Student: The target is a PRC-barrel domain containing protein from Halobacteriales, possibly just one domain of it.

Target sequence: MASDANITESDEGKNVVGSGGNDIGRVVEVSGGQAHVEPDPDISDTVMSKLGWGSRSEDSFPLDESDIDTVTDNEIRLRSL

Starting nanobody: QVQLQESGGGLVQAGGSLRLSCTASGRTFRVYDIGWFRQAPGKEREFVATVNSNGGSTDYADSVKGRFTISRDNAKNTVYLQMNSLKPEDTAVYYCAARIFSSSNSPGRFRYWGQGTQVTVSS

In silico complex, binder last:
């Protein structure tokens, strides 16, 4: 079953937050219906690892739809972070 | 992956005006908050003004409030700093910078930086 998160270019610029409201990053691009997130500069290596985001060479990472809980007008909230 | 280019610097008499521009290339400009900073010789880089990504919120250093106005034109990927009533103490290299969060105007929160443009205000 595919998540119908319905990510579009209108979601660019939204903050990405964990389930407790902690800052994860910001959507800097949507391509092919997938959000690409620039991580908060203070994001922990543990959170990066849980999202499958490598710590090298890249300044943005694809956000897996399976990690998304809700998409609101202002933010994308993740399930378990 | 965003590159910033400042322009509009120069020499101006005290009391005069200048308009600086910051033009972006690369990743979509509209997703970033944009700020202006300045650095005089021998001093630390200081915050001047910011405009958030949605364009609805601005902030200014106390030293420039009422004299400087920041604005953005996302269709042109450009942010402007209108500087009026210039004083010799405004002399500095002005930098534009981009960040993804608006919680702090500290330079350390800004990831991408331009090369700077010189503003010199003569008395």
């Amino acid at each position: 079953m595919a998540s119908d998160a319905n990510i579009t270019e209108s979601d660019e610029g939204k903050n990405v937050v964990g389930s407790g409201g902690n800052d994860i990053g910001r959507v800097v691009e949507v391509s092919g219906g997938q959000a690409h997130v620039e991580p908060d500069p203070d994001i922990s290596d543990t959170v990066m690892s849980k999202l499958g985001w490598g710590s090298r060479s890249e300044d943005s990472f694809p956000l897996d739809e399976s990690d998304i809980d809700t998409v609101t007008d202002n933010e994308i909230r993740l399930r378990s972070l | 992956q965003v590159q910033l280019q400042e322009s509009g610097g120069g020499l101006v008499q005290a009391g005069g005006s200048l308009r600086l521009s910051c033009t972006a290339s690369g990743r979509t400009f509209r997703v970033y908050d944009i700020g202006w900073f300045r650095q005089a010789p021998g001093k630390e880089r200081e915050f001047v003004a910011t405009v958030n990504s949605n364009g609805g919120s601005t902030d200014y250093a106390d030293s420039v409030k009422g004299r400087f106005t920041i604005s953005r034109d996302n269709a042109k990927n450009t942010v402007y700093l209108q500087m009026n009533s210039l004083k010799p103490e405004d002399t500095a290299v002005y930098y534009c910078a981009a960040r993804i969060f608006s919680s702090s105007n500290s330079p350390g929160r800004f990831r991408y930086w331009g090369q700077g443009t010189q503003v010199t205000v003569s008395s």

Tutor: Nothing here has been measured, and every structure and outcome is a computed prediction.

Student: Numbering each chain sequentially, the first step is T28Y/V31F, in the nanobody's CDR1. How does it fare?

Tutor: It ranks worse than the start. Both side chains become aromatic, but neither design has a reliable placement on the target, so there are no contacts to explain the result. The start remains the working design.

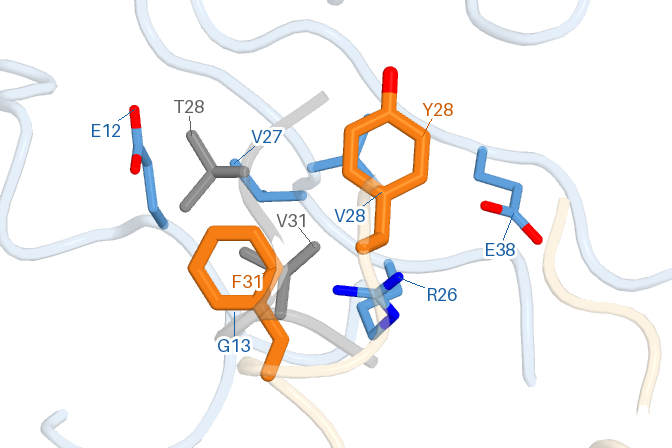
T28Y/V31F near target residues E12, R26 and V28, with old side chains in gray, new ones in orange and the target's residues in blue. These views use one predicted model apiece and draw its polar contacts as dashes; only those that persist from model to model count as bonds in the text.

Student: What about T28Y/Y32H, also in CDR1?

Tutor: That ranks lower too. One position gains a ring and the other takes a smaller, more polar one, and the binding mode stays uncertain.

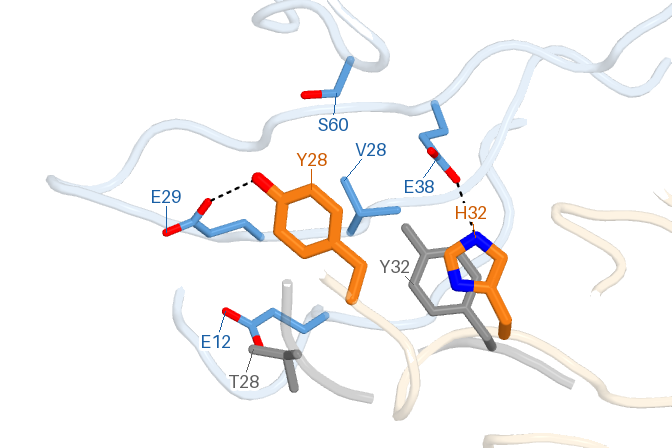
T28Y/Y32H with target residues E12, V28, E29, E38 and S60.

Student: And R109E, a charge reversal in CDR3?

Tutor: It is predicted to be deleterious. The target is rich in acidic residues, so losing a positive charge for a negative one may be unwelcome, though there is no dependable pose to check that against.

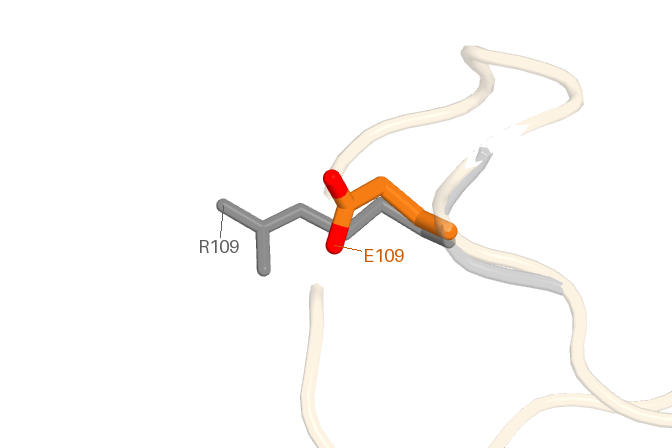
R109E, with the old binder laid onto the new pose and no target residue close enough to be drawn.

Student: What does T28Y do alone?

Tutor: It ranks below the start. Tyrosine offers more surface than threonine, but by itself it does not settle the nanobody on the target.

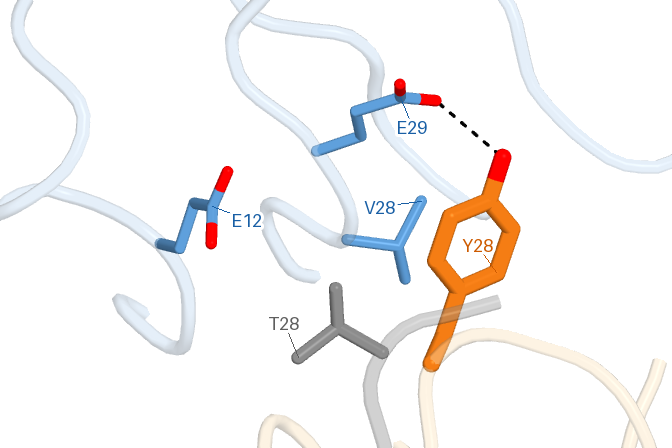
T28Y with target residues E12, V28 and E29.

Student: Next is Y32F/F101W, spanning CDR1 and CDR3.

Tutor: The pair is predicted to weaken binding. It removes a hydroxyl at 32 and enlarges the ring at 101. The placement is still unresolved, and I cannot assign the loss to either mutation.

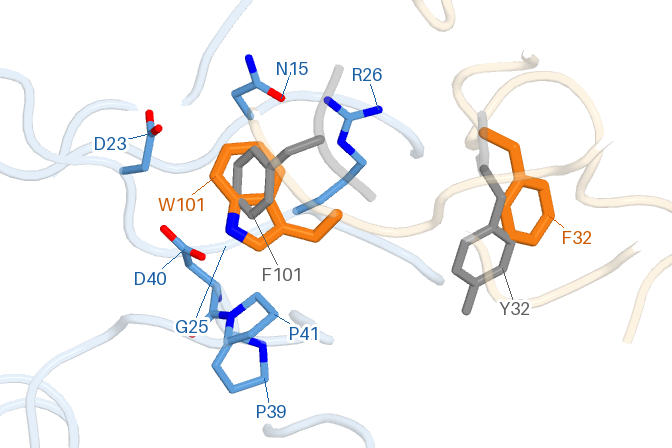
Y32F/F101W with target residues N15, D23, R26, D40 and P41.

Student: How about V31F in CDR1 with R111N in CDR3?

Tutor: This ranks worse, so we keep the start. Position 31 grows, while 111 becomes shorter and uncharged, and again no trustworthy contacts emerge to interpret.

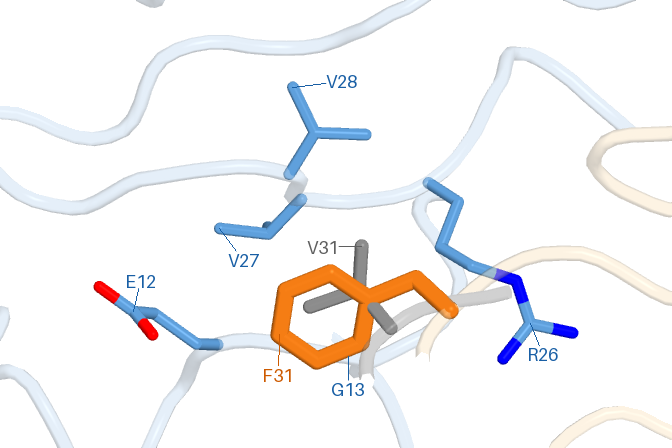
V31F with target residues E12, G13, R26, V27 and V28.

Student: And T28Y/R111N?

Tutor: That ranks better and becomes the working design. The nanobody now has a well-defined pose. Its Y28 lies against the target's V28 and E29 and hydrogen-bonds to E29, while its N111 rests on the target's P41.

Tyrosine suits such a mixed patch, offering a ring to the valine and a hydroxyl to the carboxylate. Since T28Y alone ranks lower, R111N matters in this combination. It does not suffice alongside V31F, so I infer that the new residues at 28 and 111 work together.

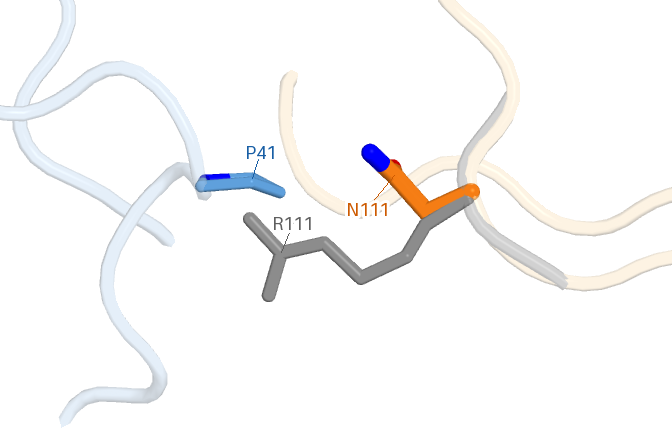
R111N with target residue P41, the old binder laid onto the new pose.

Student: Building on that, what does V31F/Y32H do in CDR1?

Tutor: It is predicted to be beneficial, and both mutations are carried forward. Like the valine before it, the binder's F31 touches the target's E12, G13 and V28, with a backbone hydrogen bond to R26. Its ring may cover that patch more fully, as glycine leaves room for a close approach. The binder's H32 keeps the tyrosine's hydrogen bond to the target's E38 but loses the packing against it.

Elsewhere, the binder's Y28 gains contact with the target's D59 and S60, including a hydrogen bond to S60, and the binder's I100 leaves the target's P41. Neither mutation can be credited separately.

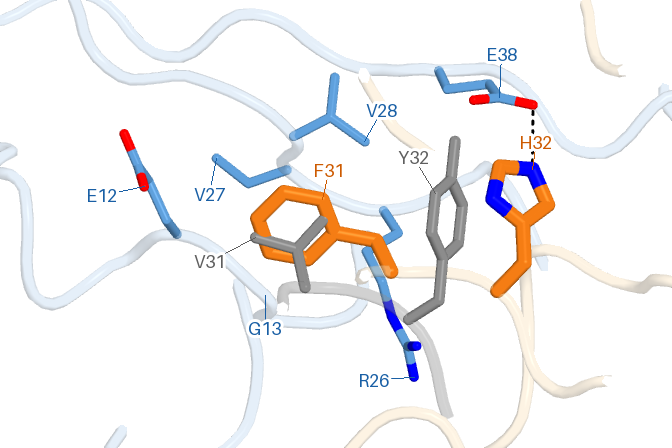
V31F/Y32H with target residues E12, G13, R26, V28 and E38.

Student: What happens with I100R, in CDR3?

Tutor: It ranks far lower. The binder's I100 sits against the target's R26, E38 and D40, with a backbone hydrogen bond to R26. With arginine there, the pose becomes uncertain. The nearby acids might seem inviting, but a long, positive side chain would also be next to the target's R26. A compact hydrophobic residue probably fits better.

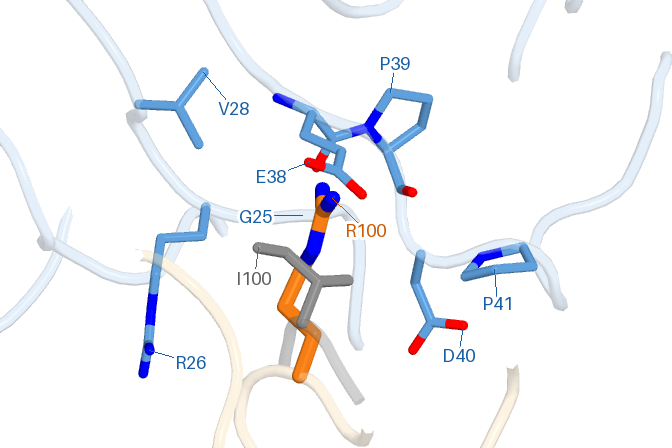
I100R with target residues R26, E38, D40 and P41, the variant laid onto the earlier design's pose.

Student: Back in CDR1, how does Y28L/F31Y compare?

Tutor: It is predicted to be strongly deleterious, and no reliable pose remains. Leucine cannot make the side-chain hydrogen bonds that the binder's Y28 forms with the target's E29 and S60. Tyrosine at 31 adds a hydroxyl by the target's E12, G13 and V28. Either change could be responsible.

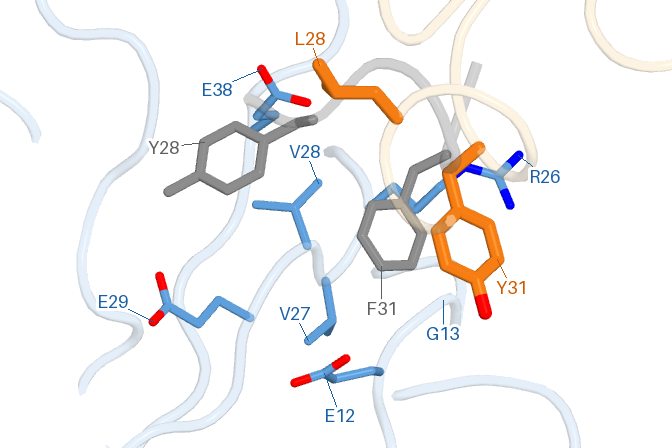
Y28L/F31Y with target residues E12, G13, R26, V28 and E29.

Student: What if Y28T restores the original threonine?

Tutor: The design ranks much worse and loses its defined placement. Threonine has a hydroxyl, but is probably too short to span the target's V28, E29, D59 and S60 as tyrosine does. So a residue that lowers the ranking of the starting nanobody is important in this background.

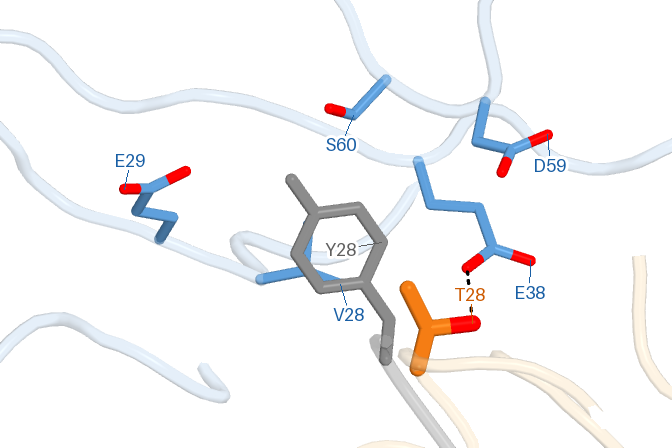
Y28T with target residues V28, E29, D59 and S60.

Student: And F31Y by itself?

Tutor: It is predicted to weaken binding greatly. The binder's Y31 keeps the phenylalanine's contacts with the target's E12, G13, V28 and R26, and even adds a hydrogen bond to E12. In CDR3, however, N111 loses its hydrogen bond to the target's D42, and Y112 comes away from the target's P41.

Accommodating the hydroxyl may nudge the nanobody enough to loosen those distant contacts. An extra hydrogen bond does not guarantee a better interface.

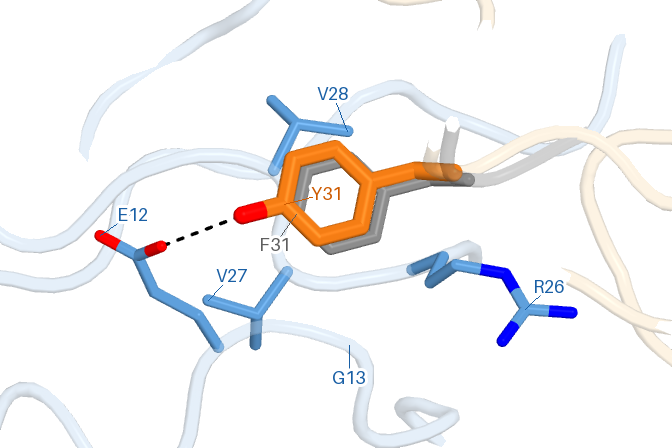
F31Y with target residues E12, G13, R26, V27 and V28.

Student: Next comes Y28E/F101Q, in CDR1 and CDR3.

Tutor: That ranks far below the working design. The binder's E28 keeps only the contact with the target's V28, and brings a negative charge toward the acidic E29 and D59. The binder's F101 lies across the target's N15, V17, D23, G25 and D40, whereas Q101 makes just a backbone hydrogen bond to R26.

The pose shifts, and the binder's F31, S53 and I100 lose their hydrogen bonds to the target's R26. New contacts form, from the binder's Q1 to the target's D59, R27 to the target's E12 and S102 to the target's D23, but they apparently do not compensate. The two mutations' effects cannot be separated.

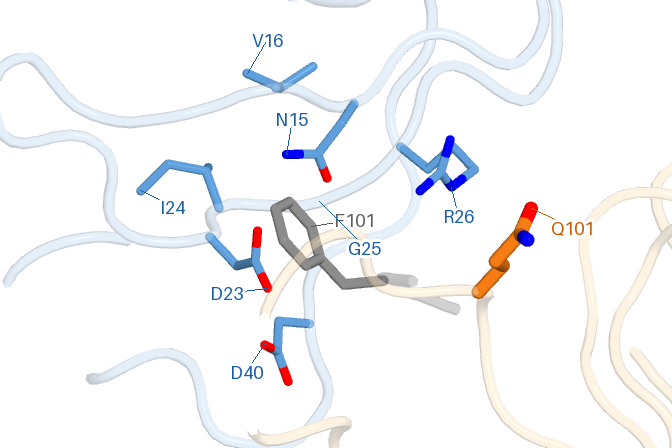
F101Q with target residues N15, D23, G25, R26 and D40.

Student: What about N111Q, which adds a methylene in CDR3?

Tutor: The predicted effect is severely deleterious. The binder's N111 touches the target's P41 and hydrogen-bonds to D42, but with glutamine the nanobody cannot be placed with confidence. The amide is the same, so reach is the likely issue. That also fits the gain from replacing the long arginine here.

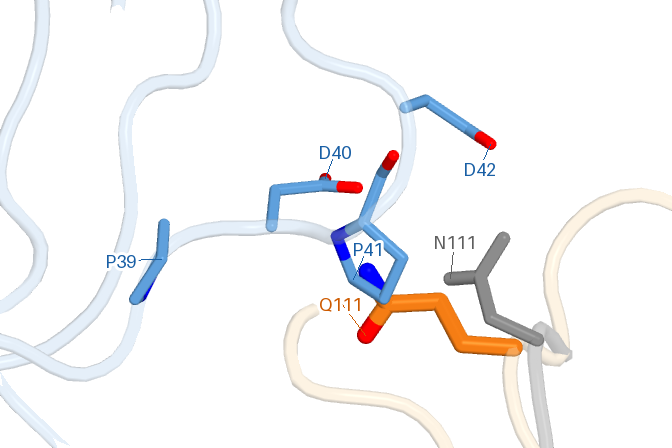
N111Q with target residues P39, D40, P41 and D42, the variant laid onto the earlier design's pose.

Student: And F101M, in the same loop?

Tutor: It ranks far higher and becomes the working design. The binder's M101 keeps the phenylalanine's contacts with the target's N15, D23, G25 and D40, but not with V17. The binder's S102 also loses a hydrogen bond to the target's R26.

The contacts alone do not explain the gain. Perhaps a flexible, nonpolar chain settles onto this surface more easily than a rigid ring.

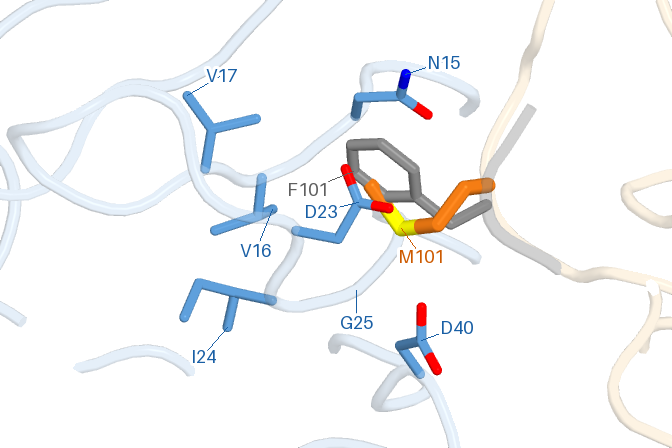
F101M with target residues N15, V17, D23, G25 and D40.

Student: How does R27V/Y112L do, in CDR1 and CDR3?

Tutor: It is predicted to weaken binding sharply, leaving the pose in doubt. The binder's R27 forms a salt bridge with the target's E29, and its Y112 hydrogen-bonds to the target's E38 while resting on P41. Valine and leucine can offer neither polar interaction, though I cannot say which loss matters more.

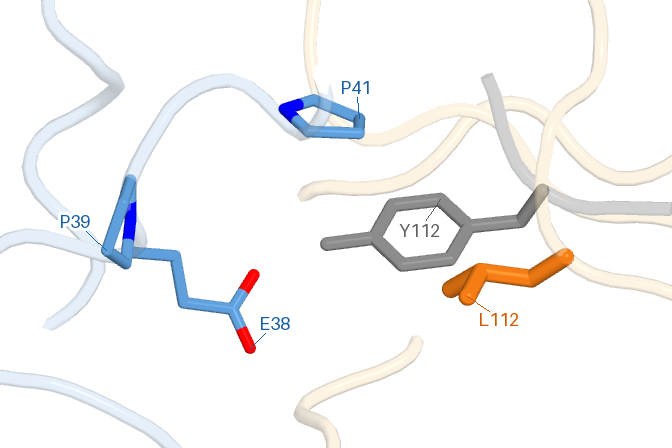
Y112L with target residues E38, P39 and P41.

Student: What does F31G do in CDR1?

Tutor: It ranks much lower, with no dependable placement. Glycine could in principle keep the backbone hydrogen bond to the target's R26, but has no side chain to cover E12, G13 and V28. It may also make the loop floppier.

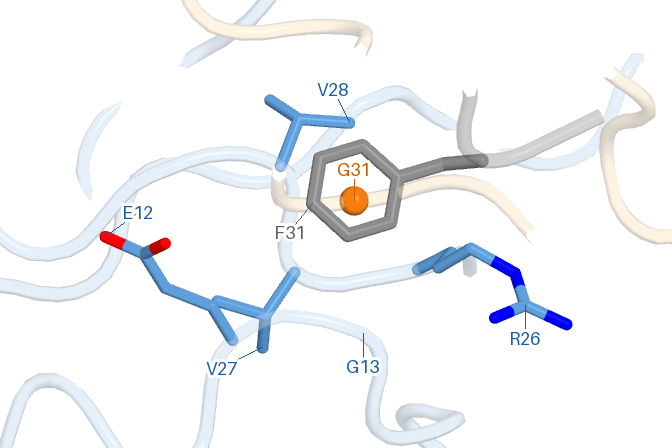
F31G with target residues E12, G13, R26, V27 and V28.

Student: And M101D, in CDR3?

Tutor: The prediction is strongly deleterious, and the pose is again unreliable. Aspartate replaces methionine's nonpolar contact with a negative charge beside the target's D23 and D40, which probably repel it.

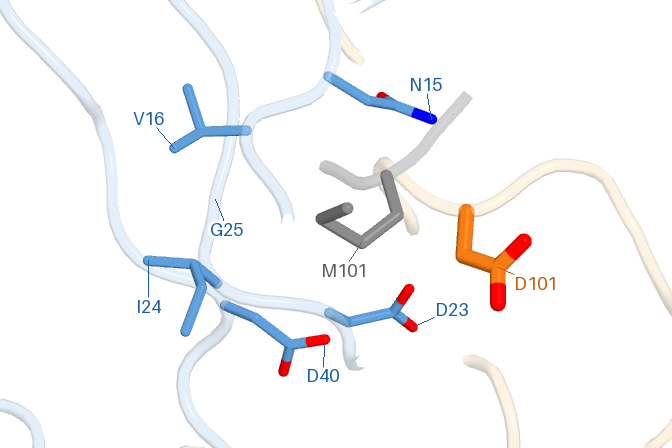
M101D with target residues N15, D23, G25 and D40, the variant laid onto the earlier design's pose.

Student: Which design is best overall?

Tutor: The one carrying T28Y/V31F/Y32H/F101M/R111N. It ranks far better than the start, and its predicted interface is confident.

Final nanobody: QVQLQESGGGLVQAGGSLRLSCTASGRYFRFHDIGWFRQAPGKEREFVATVNSNGGSTDYADSVKGRFTISRDNAKNTVYLQMNSLKPEDTAVYYCAARIMSSSNSPGRFNYWGQGTQVTVSS

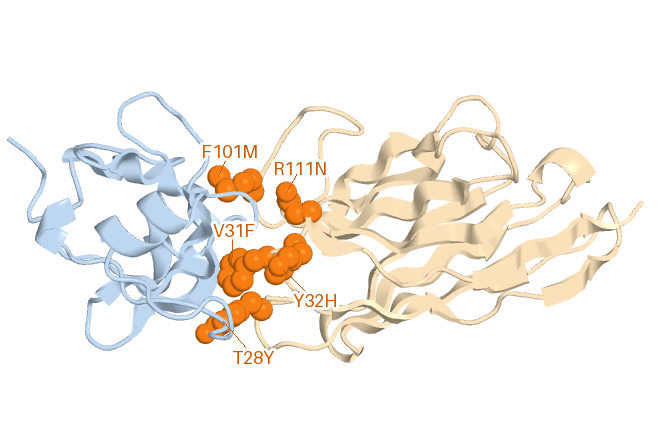
The whole final complex, with the target in pale blue, the binder in pale orange and the side chains that differ from the start as orange spheres.

Student: So what does this target want from a binder?

Tutor: The predictions favor an interface carried by CDR1 and CDR3, around the target's strand holding R26 and V28. The target's R26 hydrogen-bonds to the backbone of the binder's F31 and I100, and to S53 and N54 in CDR2.

In CDR1, they favor tyrosine at 28, for both packing and hydrogen bonding, and phenylalanine at 31, with no hydroxyl. Histidine at 32 reaches the target's E38, though its own contribution is not isolated. In CDR3, they favor a compact hydrophobic residue at 100, flexible methionine at 101 and the short amide of asparagine at 111.

The target's acids also find partners in the modelled complex. E29 pairs with the binder's R27, E12 with its R30, D40 and D42 with its R109, and E38 with its Y112, so these seem worth keeping.

The predictions argue against negative charge at 101 or 109 and probably at 28, arginine at 100, a longer side chain at 111, and shrinking 28 or 31. They also favor judging mutations in context, since the same one can lower the ranking alone and belong to the best design in combination.